Researcher: The target is a TGS domain-containing protein from a Thermoplasmatales archaeon, possibly just one domain of it, and the binder is a nanobody.

Target sequence: MKIQVKTLPENTIKEYSIQKSSTIEKLFKQMKLKPDAVIALRNNQPIPLTETLQENEEITIIKIASGG

Starting nanobody: QVQLQESGGGLVQAGGSLRLSCAASGYTSSDYLIGWYRQAPGKEREFVAAILGDSITMYADSVKGRFTISRDNAKNTVYLQMNSLKPEDTAVYYCAALSITPSGKDYWGQGTQVTVSS

Here is the predicted structure of the unmutated complex.
Amino acid sequence: MKIQVKTLPENTIKEYSIQKSSTIEKLFKQMKLKPDAVIALRNNQPIPLTETLQENEEITIIKIASGG
Amino acid sequence: QVQLQESGGGLVQAGGSLRLSCAASGYTSSDYLIGWYRQAPGKEREFVAAILGDSITMYADSVKGRFTISRDNAKNTVYLQMNSLKPEDTAVYYCAALSITPSGKDYWGQGTQVTVSS
């Protein structure tokens, strides 16, 4: 399945292909992001690591720690 | 809908300080990452510092410890305090309001020149 990810402060939007029923945590692992170094948002609301991603959804990842 | 007005740029000697201001209107603080990006001649625009909400701050490695971003919510103004300035900091500094929604519109200021002489 495919999702759209906006990354800040880089200010880029990229499409990611992920396995159906993947969680936010699985996406972070695929992107090589540490969960405590980022904030994931859906509809301007933080979402937990266990939240399941949906087909064609749009999320924002804010990178709050350097070195990532 | 969002309007950004920068001020505070200028010429300063190396080791000096400047404070940039970005007065913003037409937004709520939780809808946007408010920050500063800079572009030197012949280089790509690069991230400097940003604030989300009241307390989440982010800095490029090149400015950590020297620059501080802050917000005055009563004035809808974001500040960039730039200390220990170096000639490498010479650039046009842009204020930006970047939507935290992927389909949302991003807004940019006109830019203010900062020149650091050696």
């Amino acid at each position: 399945m495919k999702i759209q990810v906006k990354t800040l402060p880089e200010n880029t939007i990229k499409e990611y292909s992920i396995q159906k029923s993947s969680t936010i945590e699985k996406l972070f692992k695929q992107m090589k992001l540490k969960p405590d170094a980022v904030i994931a948002l859906r509809n301007n609301q933080p979402i937990p690591l266990t939240e399941t991603l949906q087909e064609n959804e749009e999320i924002t990842i804010i990178k709050i720690a350097s070195g990532g | 809908q969002v309007q950004l007005q920068e001020s505070g740029g200028g010429l300063v000697q190396a080791g000096g300080s400047l404070r940039l201001s970005c007065a913003a209107s037409g937004y709520t603080s939780s809808d946007y990452l408010i920050g500063w990006y800079r572009q030197a001649p012949g280089k790509e625009r690069e991230f400097v510092a940003a604030i989300l909400g009241d307390s989440i701050t982010m800095y490029a490695d090149s400015v950590k410890g020297r620059f501080t971003i802050s917000r005055d919510n009563a004035k809808n103004t974001v500040y960039l305090q730039m200390n220990s300035l170096k000639p490498e900091d010479t650039a046009v500094y842009y204020c930006a309001a970047l939507s935290i929604t992927p389909s949302g519109k991003d807004y940019w200021g006109q830019g203010t020149q900062v020149t650091v002489s050696s």

Where is the site?

Modeller: Mostly on target strands, around Lys6, Leu8, Leu41 and Glu58 to Ile62, with loop residues including Pro9, Asn44 and Ile64. All structures and outcomes here are computed, not measured. Numbering is sequential along each chain, with no antibody scheme. Mutations are always in the nanobody, and each step is compared with the baseline, the best design so far.

Researcher: Is the variant with Thr57→Lys in CDR2 and Thr101→Asp in CDR3 a poorer binder than the start?

Modeller: No, it is predicted to be equivalent, so neither is kept. Position 57 has no steady contact either way. Asp101 gives up threonine's hydrogen bond to target Asn44 and sits near the like-charged Glu58, at surprisingly little apparent cost.

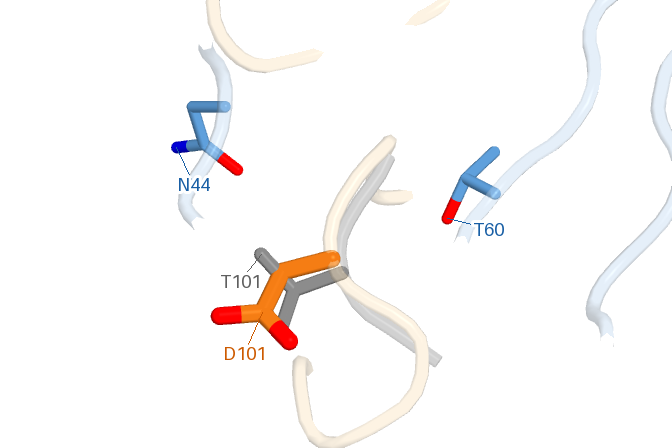
Thr101→Asp near target Asn44 and Thr60, with the old side chain gray, the new one orange and target residues blue. Only one of the repeated predictions is pictured each time, with dashes for its possible hydrogen bonds; the text counts only contacts that most of the models share.

Researcher: Would Leu33→Phe in CDR1, Met58→Phe in CDR2 and Ser103→Trp in CDR3 be a step backward?

Modeller: Yes, predicted binding worsens. Phe33 adds target Ile62 to its Leu8 and Pro9 contacts, while Phe58 keeps Ile62 but trades Pro9 for Ile64. Serine only grazed target Glu58; Trp103 hydrogen-bonds to it and lies against Ile13. These contacts don't explain the decline.

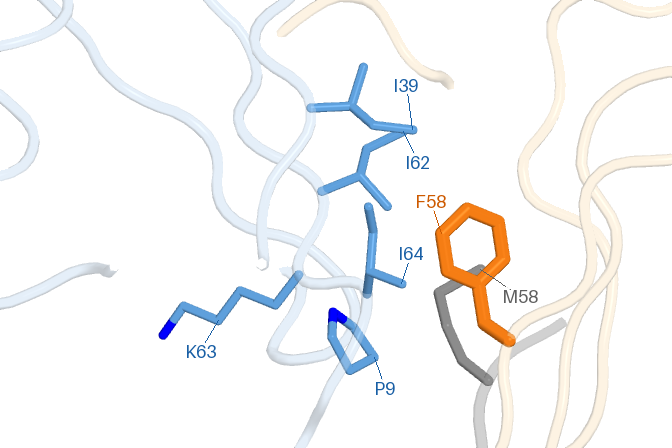
Met58→Phe with target Pro9, Ile62 and Ile64.

Researcher: Does Ile56→Leu in CDR2, with Ser103→Asp, weaken or strengthen the grip?

Modeller: It weakens the modelled grip. Leu56 still rests on target Ile64, but the binder's Thr101 loses its bond to Asn44. Asp103 only brushes target Glu58, though their like charges may be unhelpful.

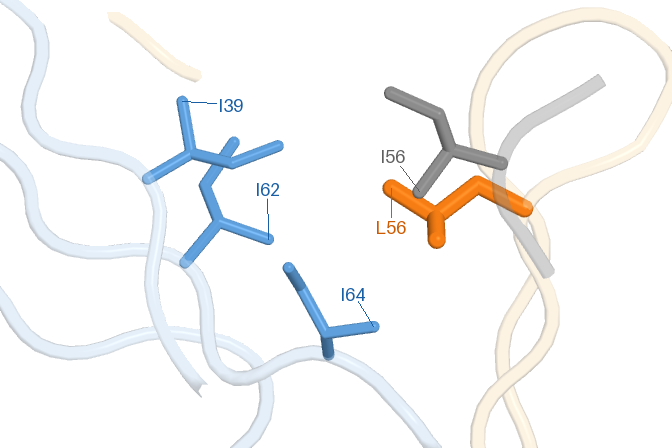
Ile56→Leu with target Ile39, Ile62 and Ile64.

Researcher: Tell me plainly whether Ile100→Tyr and Ser103→His, both in CDR3, help or harm.

Modeller: Neither, by the prediction, so the baseline stays. Tyr100 keeps the backbone bond to target Thr60 and the Leu41 contact, exchanging Asn44 for Leu8 and Ile62. His103 hydrogen-bonds to target Glu58, and the binder's Asp106 to Asn11, without net benefit.

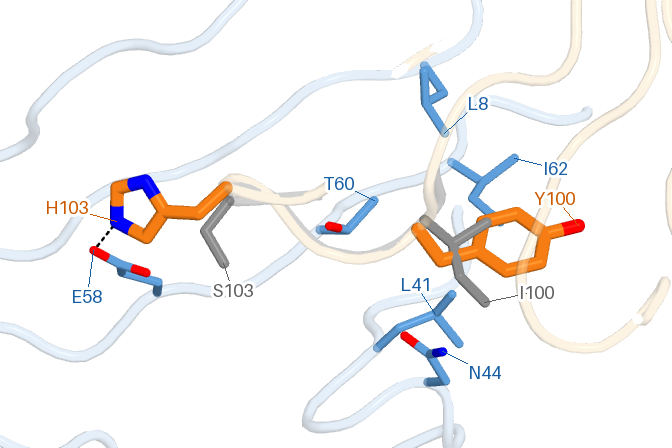
Ile100→Tyr and Ser103→His with target Leu8, Leu41, Glu58 and Ile62.

Researcher: What's the verdict on Leu52→Tyr with Ile56→Leu, both in CDR2?

Modeller: Favourable: predicted binding improves, and this becomes the baseline. Leu52 hardly reached target Ile62, whereas Tyr52 lies against it. Leu56 stays on Ile64, and the binder's Leu33 leaves Pro9. A broad ring covering a hydrophobic side chain is a plausible reason, though neither mutation is isolated.

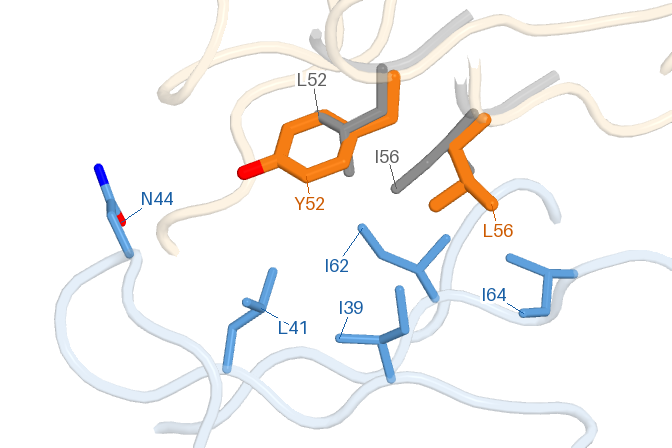
Leu52→Tyr and Ile56→Leu with target Ile39, Ile62 and Ile64.

Researcher: Consider Met58→Ile with Leu98→Ala in CDR3. Does that raise, lower or preserve binding?

Modeller: It lowers predicted binding. Met58 spans target Pro9, Ile62 and Ile64, but the shorter isoleucine reaches only Ile64. Alanine largely gives up Leu98's hold on target Leu8 and Asn11. Lost hydrophobic packing probably accounts for it.

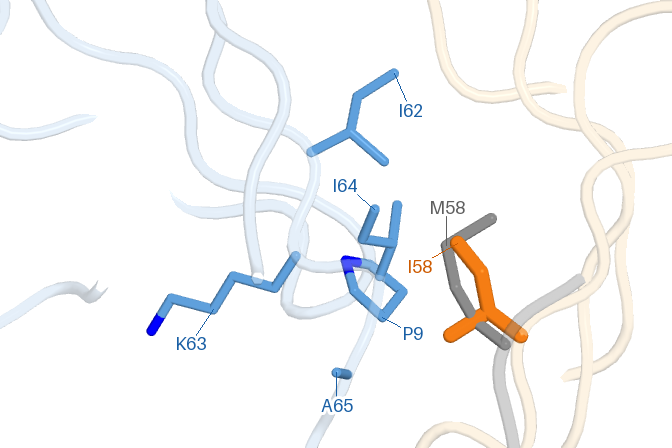
Met58→Ile with target Pro9, Ile62 and Ile64.

Researcher: Is the variant with Leu56→Arg and Ser103→Thr a poorer binder?

Modeller: Yes, it is predicted to be far poorer, with no reliable placement on the target. Leu56 rested on target Ile64, which may be an awkward neighbour for a charge. Ser103 only skimmed Glu58, but its replacement can't be cleared.

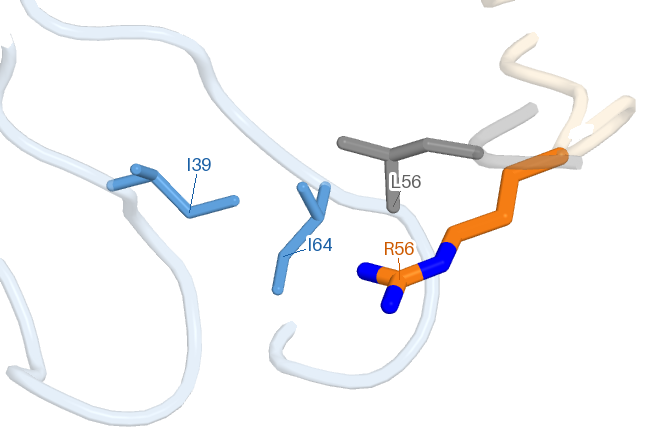
Leu56→Arg with target Ile39 and Ile64.

Researcher: Would Ser30→Asn in CDR1 and Tyr52→Phe set us back?

Modeller: No, the prediction is more like standing still, and the baseline stays. Position 30 loses its faint touch on target Asn44, and the binder's Met58 slips off Ile64. Phe52 still covers Ile62, suggesting that tyrosine's hydroxyl is dispensable.

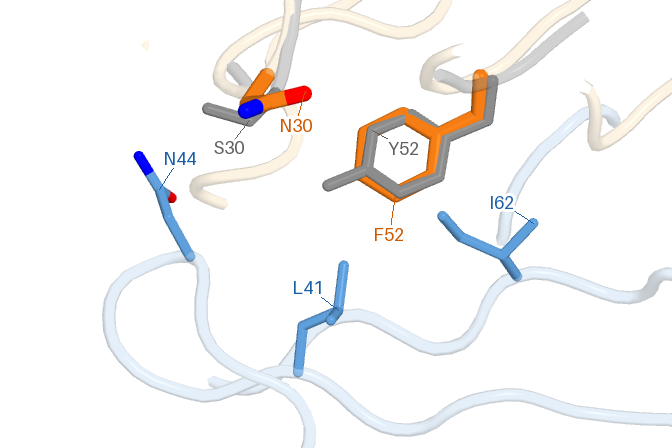
Tyr52→Phe and Ser30→Asn with target Leu41, Asn44 and Ile62.

Researcher: Does Thr57→Trp, with Ser99→Thr in CDR3, loosen or tighten the grip?

Modeller: It loosens the computed grip. Position 57 still has no steady partner, Thr99 retains the backbone bond to target Lys6, and the binder's Leu33 regains Pro9. The contacts offer no explanation.

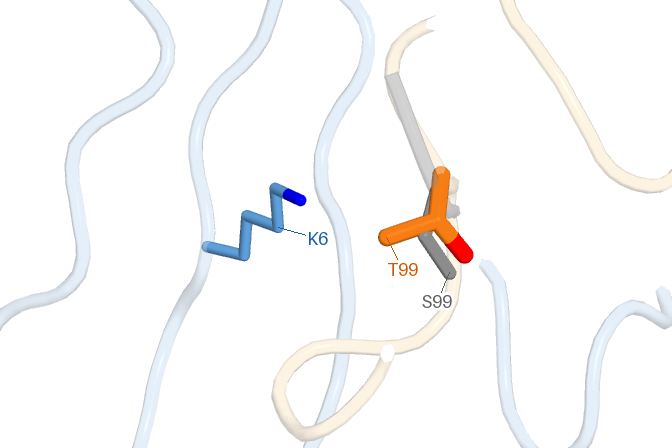
Ser99→Thr beside target Lys6.

Researcher: Do Met58→Trp and Thr101→Leu help or harm?

Modeller: They harm predicted binding greatly, leaving the complex's arrangement uncertain. Tryptophan may be too bulky where methionine fitted among target Pro9, Ile62 and Ile64. Leucine's side chain cannot replace Thr101's bond to Asn44, although losing that was tolerated earlier.

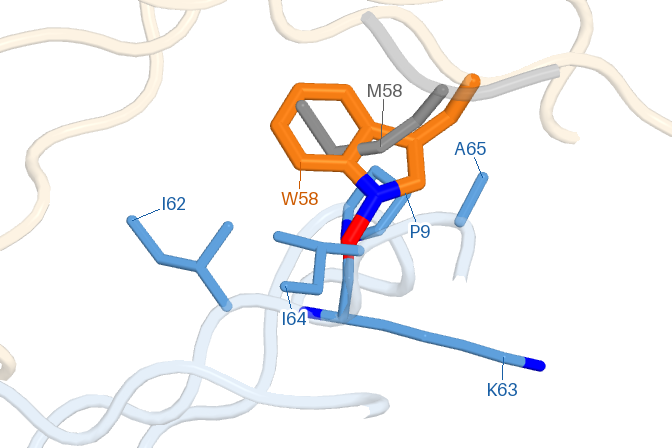
Met58→Trp with target Pro9, Ile62 and Ile64.

Researcher: What's the verdict on Leu98→Val with Pro102→Asn in CDR3?

Modeller: Unfavourable, with much weaker predicted binding. Val98 keeps target Asn11 but loses Leu8. Asn102 keeps Glu58 but exchanges proline's Lys6 and Ile59 contacts for Ile13. The binder's Thr101 switches its bond from Asn44 to Lys6, while Ile100 picks up Leu8 and Leu33 regains Pro9. These gains apparently fail to offset the lost packing.

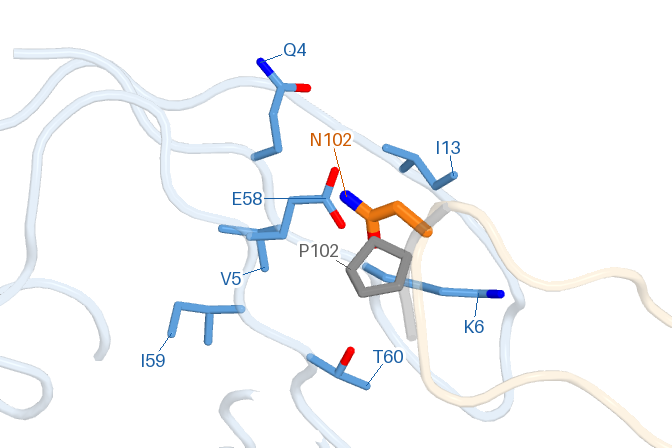
Pro102→Asn with target Lys6, Ile13, Glu58 and Ile59.

Researcher: Consider Ser30→Asp, Tyr52→His and Pro102→Arg. What happens to binding?

Modeller: It drops sharply in the prediction, and no dependable pose emerges. Ser30 was peripheral, but histidine offers target Ile62 a smaller, more polar ring, and arginine brings positive charge to where proline met target Lys6. Either could contribute.

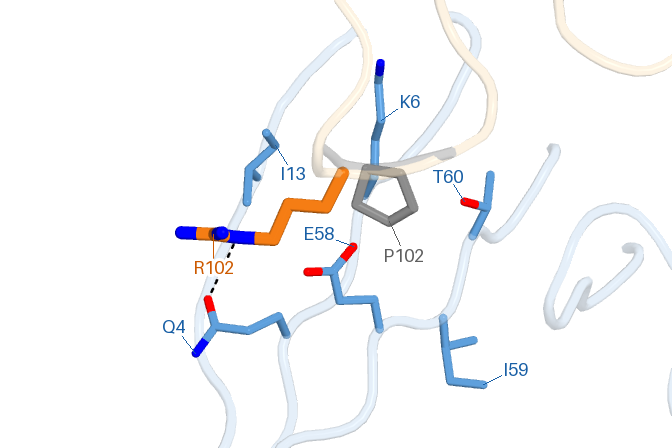
Pro102→Arg with target Lys6, Glu58 and Ile59.

Researcher: Does combining Leu33→Ala, Pro102→Arg and Ser103→Thr make a poorer binder?

Modeller: Yes, a far poorer one is predicted, with no trustworthy pose. Alanine probably cannot reach target Leu8 as Leu33 did. Arg102 and Thr103 have each appeared in another heavy loss, but never alone, so blame stays unassigned.

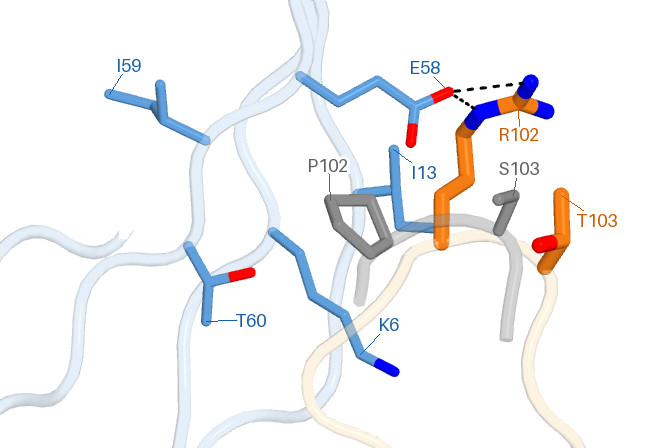
Pro102→Arg and Ser103→Thr with target Lys6, Ile13 and Glu58.

Researcher: Would Leu98→His and Ile100→Thr be a step backward?

Modeller: Yes, a large one in predicted binding, with the binder's position unresolved. Leu98 covered target Leu8 and Ile100 covered Leu41. Making both more polar plausibly removes too much hydrophobic contact.

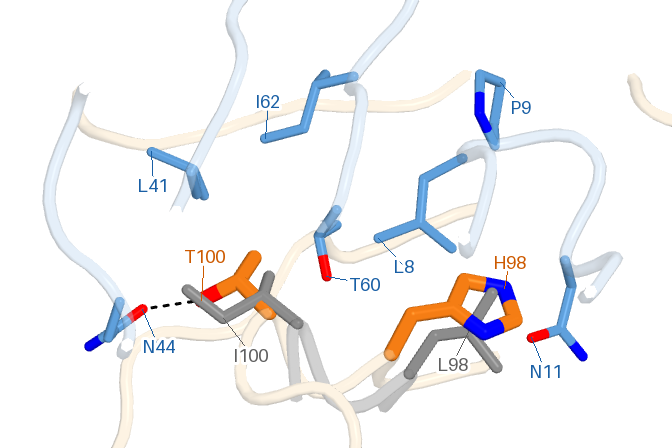
Leu98→His and Ile100→Thr with target Leu8, Asn11 and Leu41.

Researcher: Do Leu56→Ile, Ile100→Val and Pro102→His weaken or strengthen the grip?

Modeller: They strengthen the modelled grip, and all three enter the baseline. Ile56 adds target Ile39 to Ile64, and Val100 adds Leu8 to the existing contacts. His102 keeps proline's partners, adds Gln4, Val5 and Ile13, and hydrogen-bonds to the backbone of Lys6 and Ile59, which proline's side chain cannot do. The binder's Thr101 trades its Asn44 bond for one to Lys6, Met58 leaves Pro9, and Asp106 loses its salt bridge to Lys6. Histidine looks the likeliest contributor, but it isn't isolated.

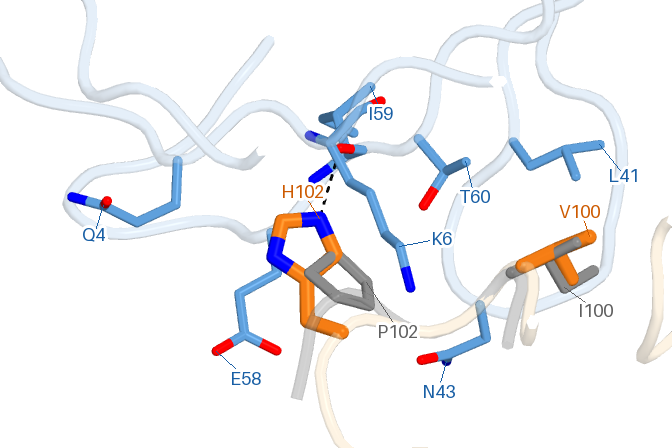
Pro102→His and Ile100→Val with target Gln4, Lys6, Leu41 and Ile59.

Researcher: Plainly, does Asp31→Thr in CDR1, with Thr101→Gln and Asp106→Glu in CDR3, help or harm?

Modeller: It harms predicted binding severely, and no convincing pose remains. In the baseline, Asp31 hydrogen-bonds to target Asn44, Asp106 to Asn11, and Thr101 to Lys6 while touching Asn43. Reshaping all three may upset this polar network.

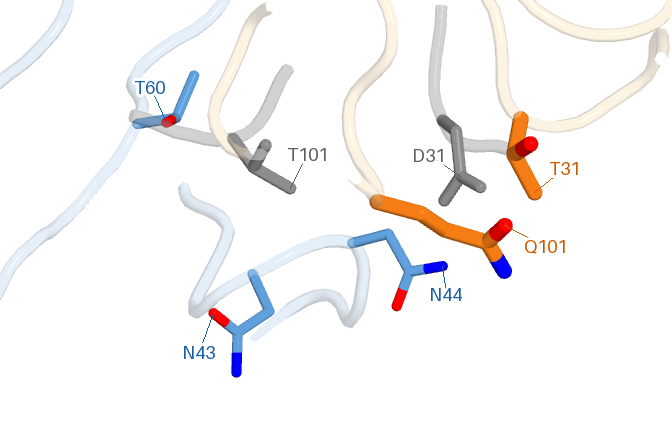
Thr101→Gln and Asp31→Thr, laid onto the earlier design's pose, with target Asn43, Asn44 and Thr60.

Researcher: What's the verdict on Ser30→Leu with Leu98→Tyr?

Modeller: Unfavourable: predicted binding is much weaker. Leu30 loses serine's marginal touch on target Asn44, while Tyr98 still meets Leu8 and Asn11. The ring may fit less well, but the contacts don't explain so large a fall.

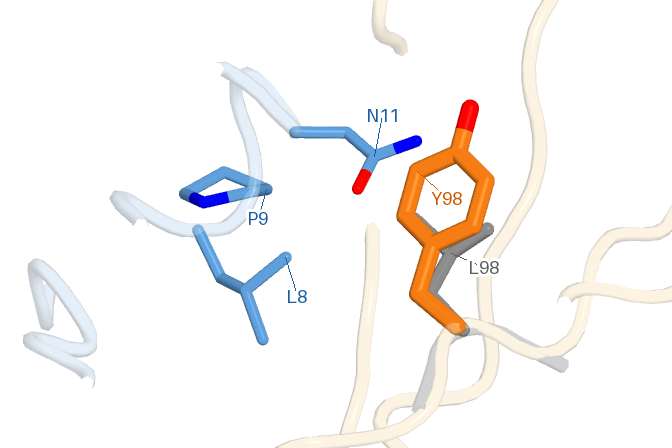
Leu98→Tyr with target Leu8, Pro9 and Asn11.

Researcher: Consider Ser99→Asp, Val100→Ile and His102→Asp. Is binding raised, lowered or preserved?

Modeller: Greatly lowered, by the prediction, with no reliable pose. Ile100 served in earlier baselines, so the aspartates are likelier causes. One replaces a residue backbone-bonded to target Lys6, and the other swaps histidine's ring for a negative charge near target Glu58.

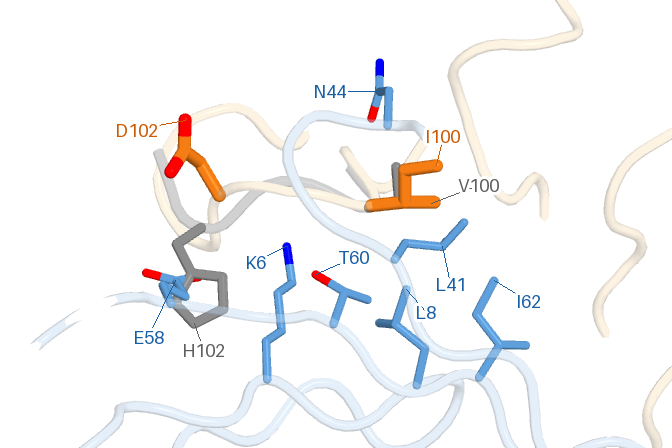
His102→Asp and Val100→Ile with target Lys6, Leu41 and Glu58.

Researcher: Is the variant with Leu98→Phe and His102→Leu a poorer binder?

Modeller: Yes, it is predicted to be poorer. Phe98 retains target Leu8 and Asn11, but Leu102 loses Val5, Ile59 and both hydrogen bonds, a plausible cause. The binder's Val100 also leaves Leu8, though Leu33 regains Pro9 and Asp106 its salt bridge.

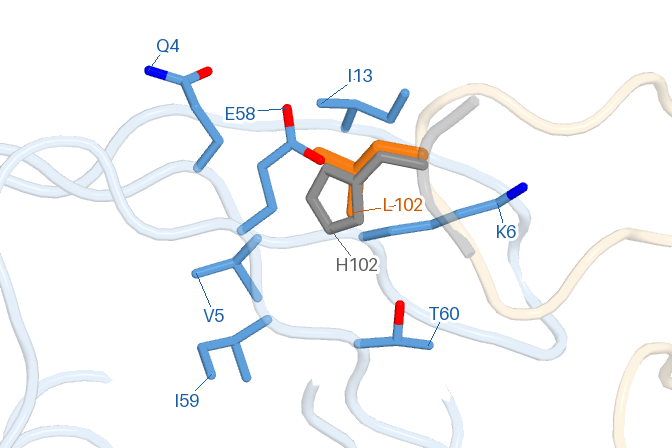
His102→Leu with target Gln4, Val5, Lys6 and Ile59.

Researcher: Which design is best overall?

Modeller: The one carrying Leu52→Tyr, Ile100→Val and Pro102→His, with position 56 back at isoleucine. It is predicted to bind far better than the start, with moderate confidence in the interface.

Final sequence: QVQLQESGGGLVQAGGSLRLSCAASGYTSSDYLIGWYRQAPGKEREFVAAIYGDSITMYADSVKGRFTISRDNAKNTVYLQMNSLKPEDTAVYYCAALSVTHSGKDYWGQGTQVTVSS

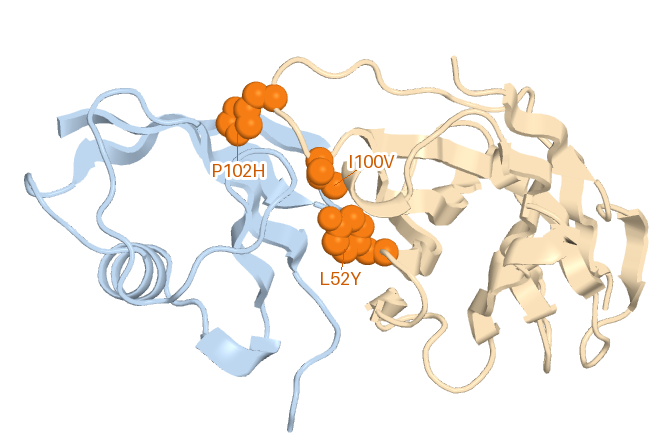
The final complex, with the target pale blue, the binder pale orange and side chains that differ from the start as orange spheres.

Researcher: What does this target want from a binder?

Modeller: The predictions favour hydrophobic cover for target Ile39, Ile62 and Ile64, from an aromatic Tyr or Phe at binder position 52, Ile or Leu at 56, and flexible Met58. Target Leu8 and Leu41 take the binder's Leu33, Leu98 and a hydrophobic residue at 100, while framework Tyr37 and Phe47 hold Pro9.

They also favour CDR3 backbone bonds to target Lys6 and Thr60, and a histidine at 102 that both packs and hydrogen-bonds. The binder's Asp31 and Asp106 add bonds to target Asn44 and Asn11.

They disfavour replacing the binder's Leu98 or Met58, putting charge at 56 or 102, and making the hydrophobic contacts polar. Those warnings all come from combined mutations, so each is an inference.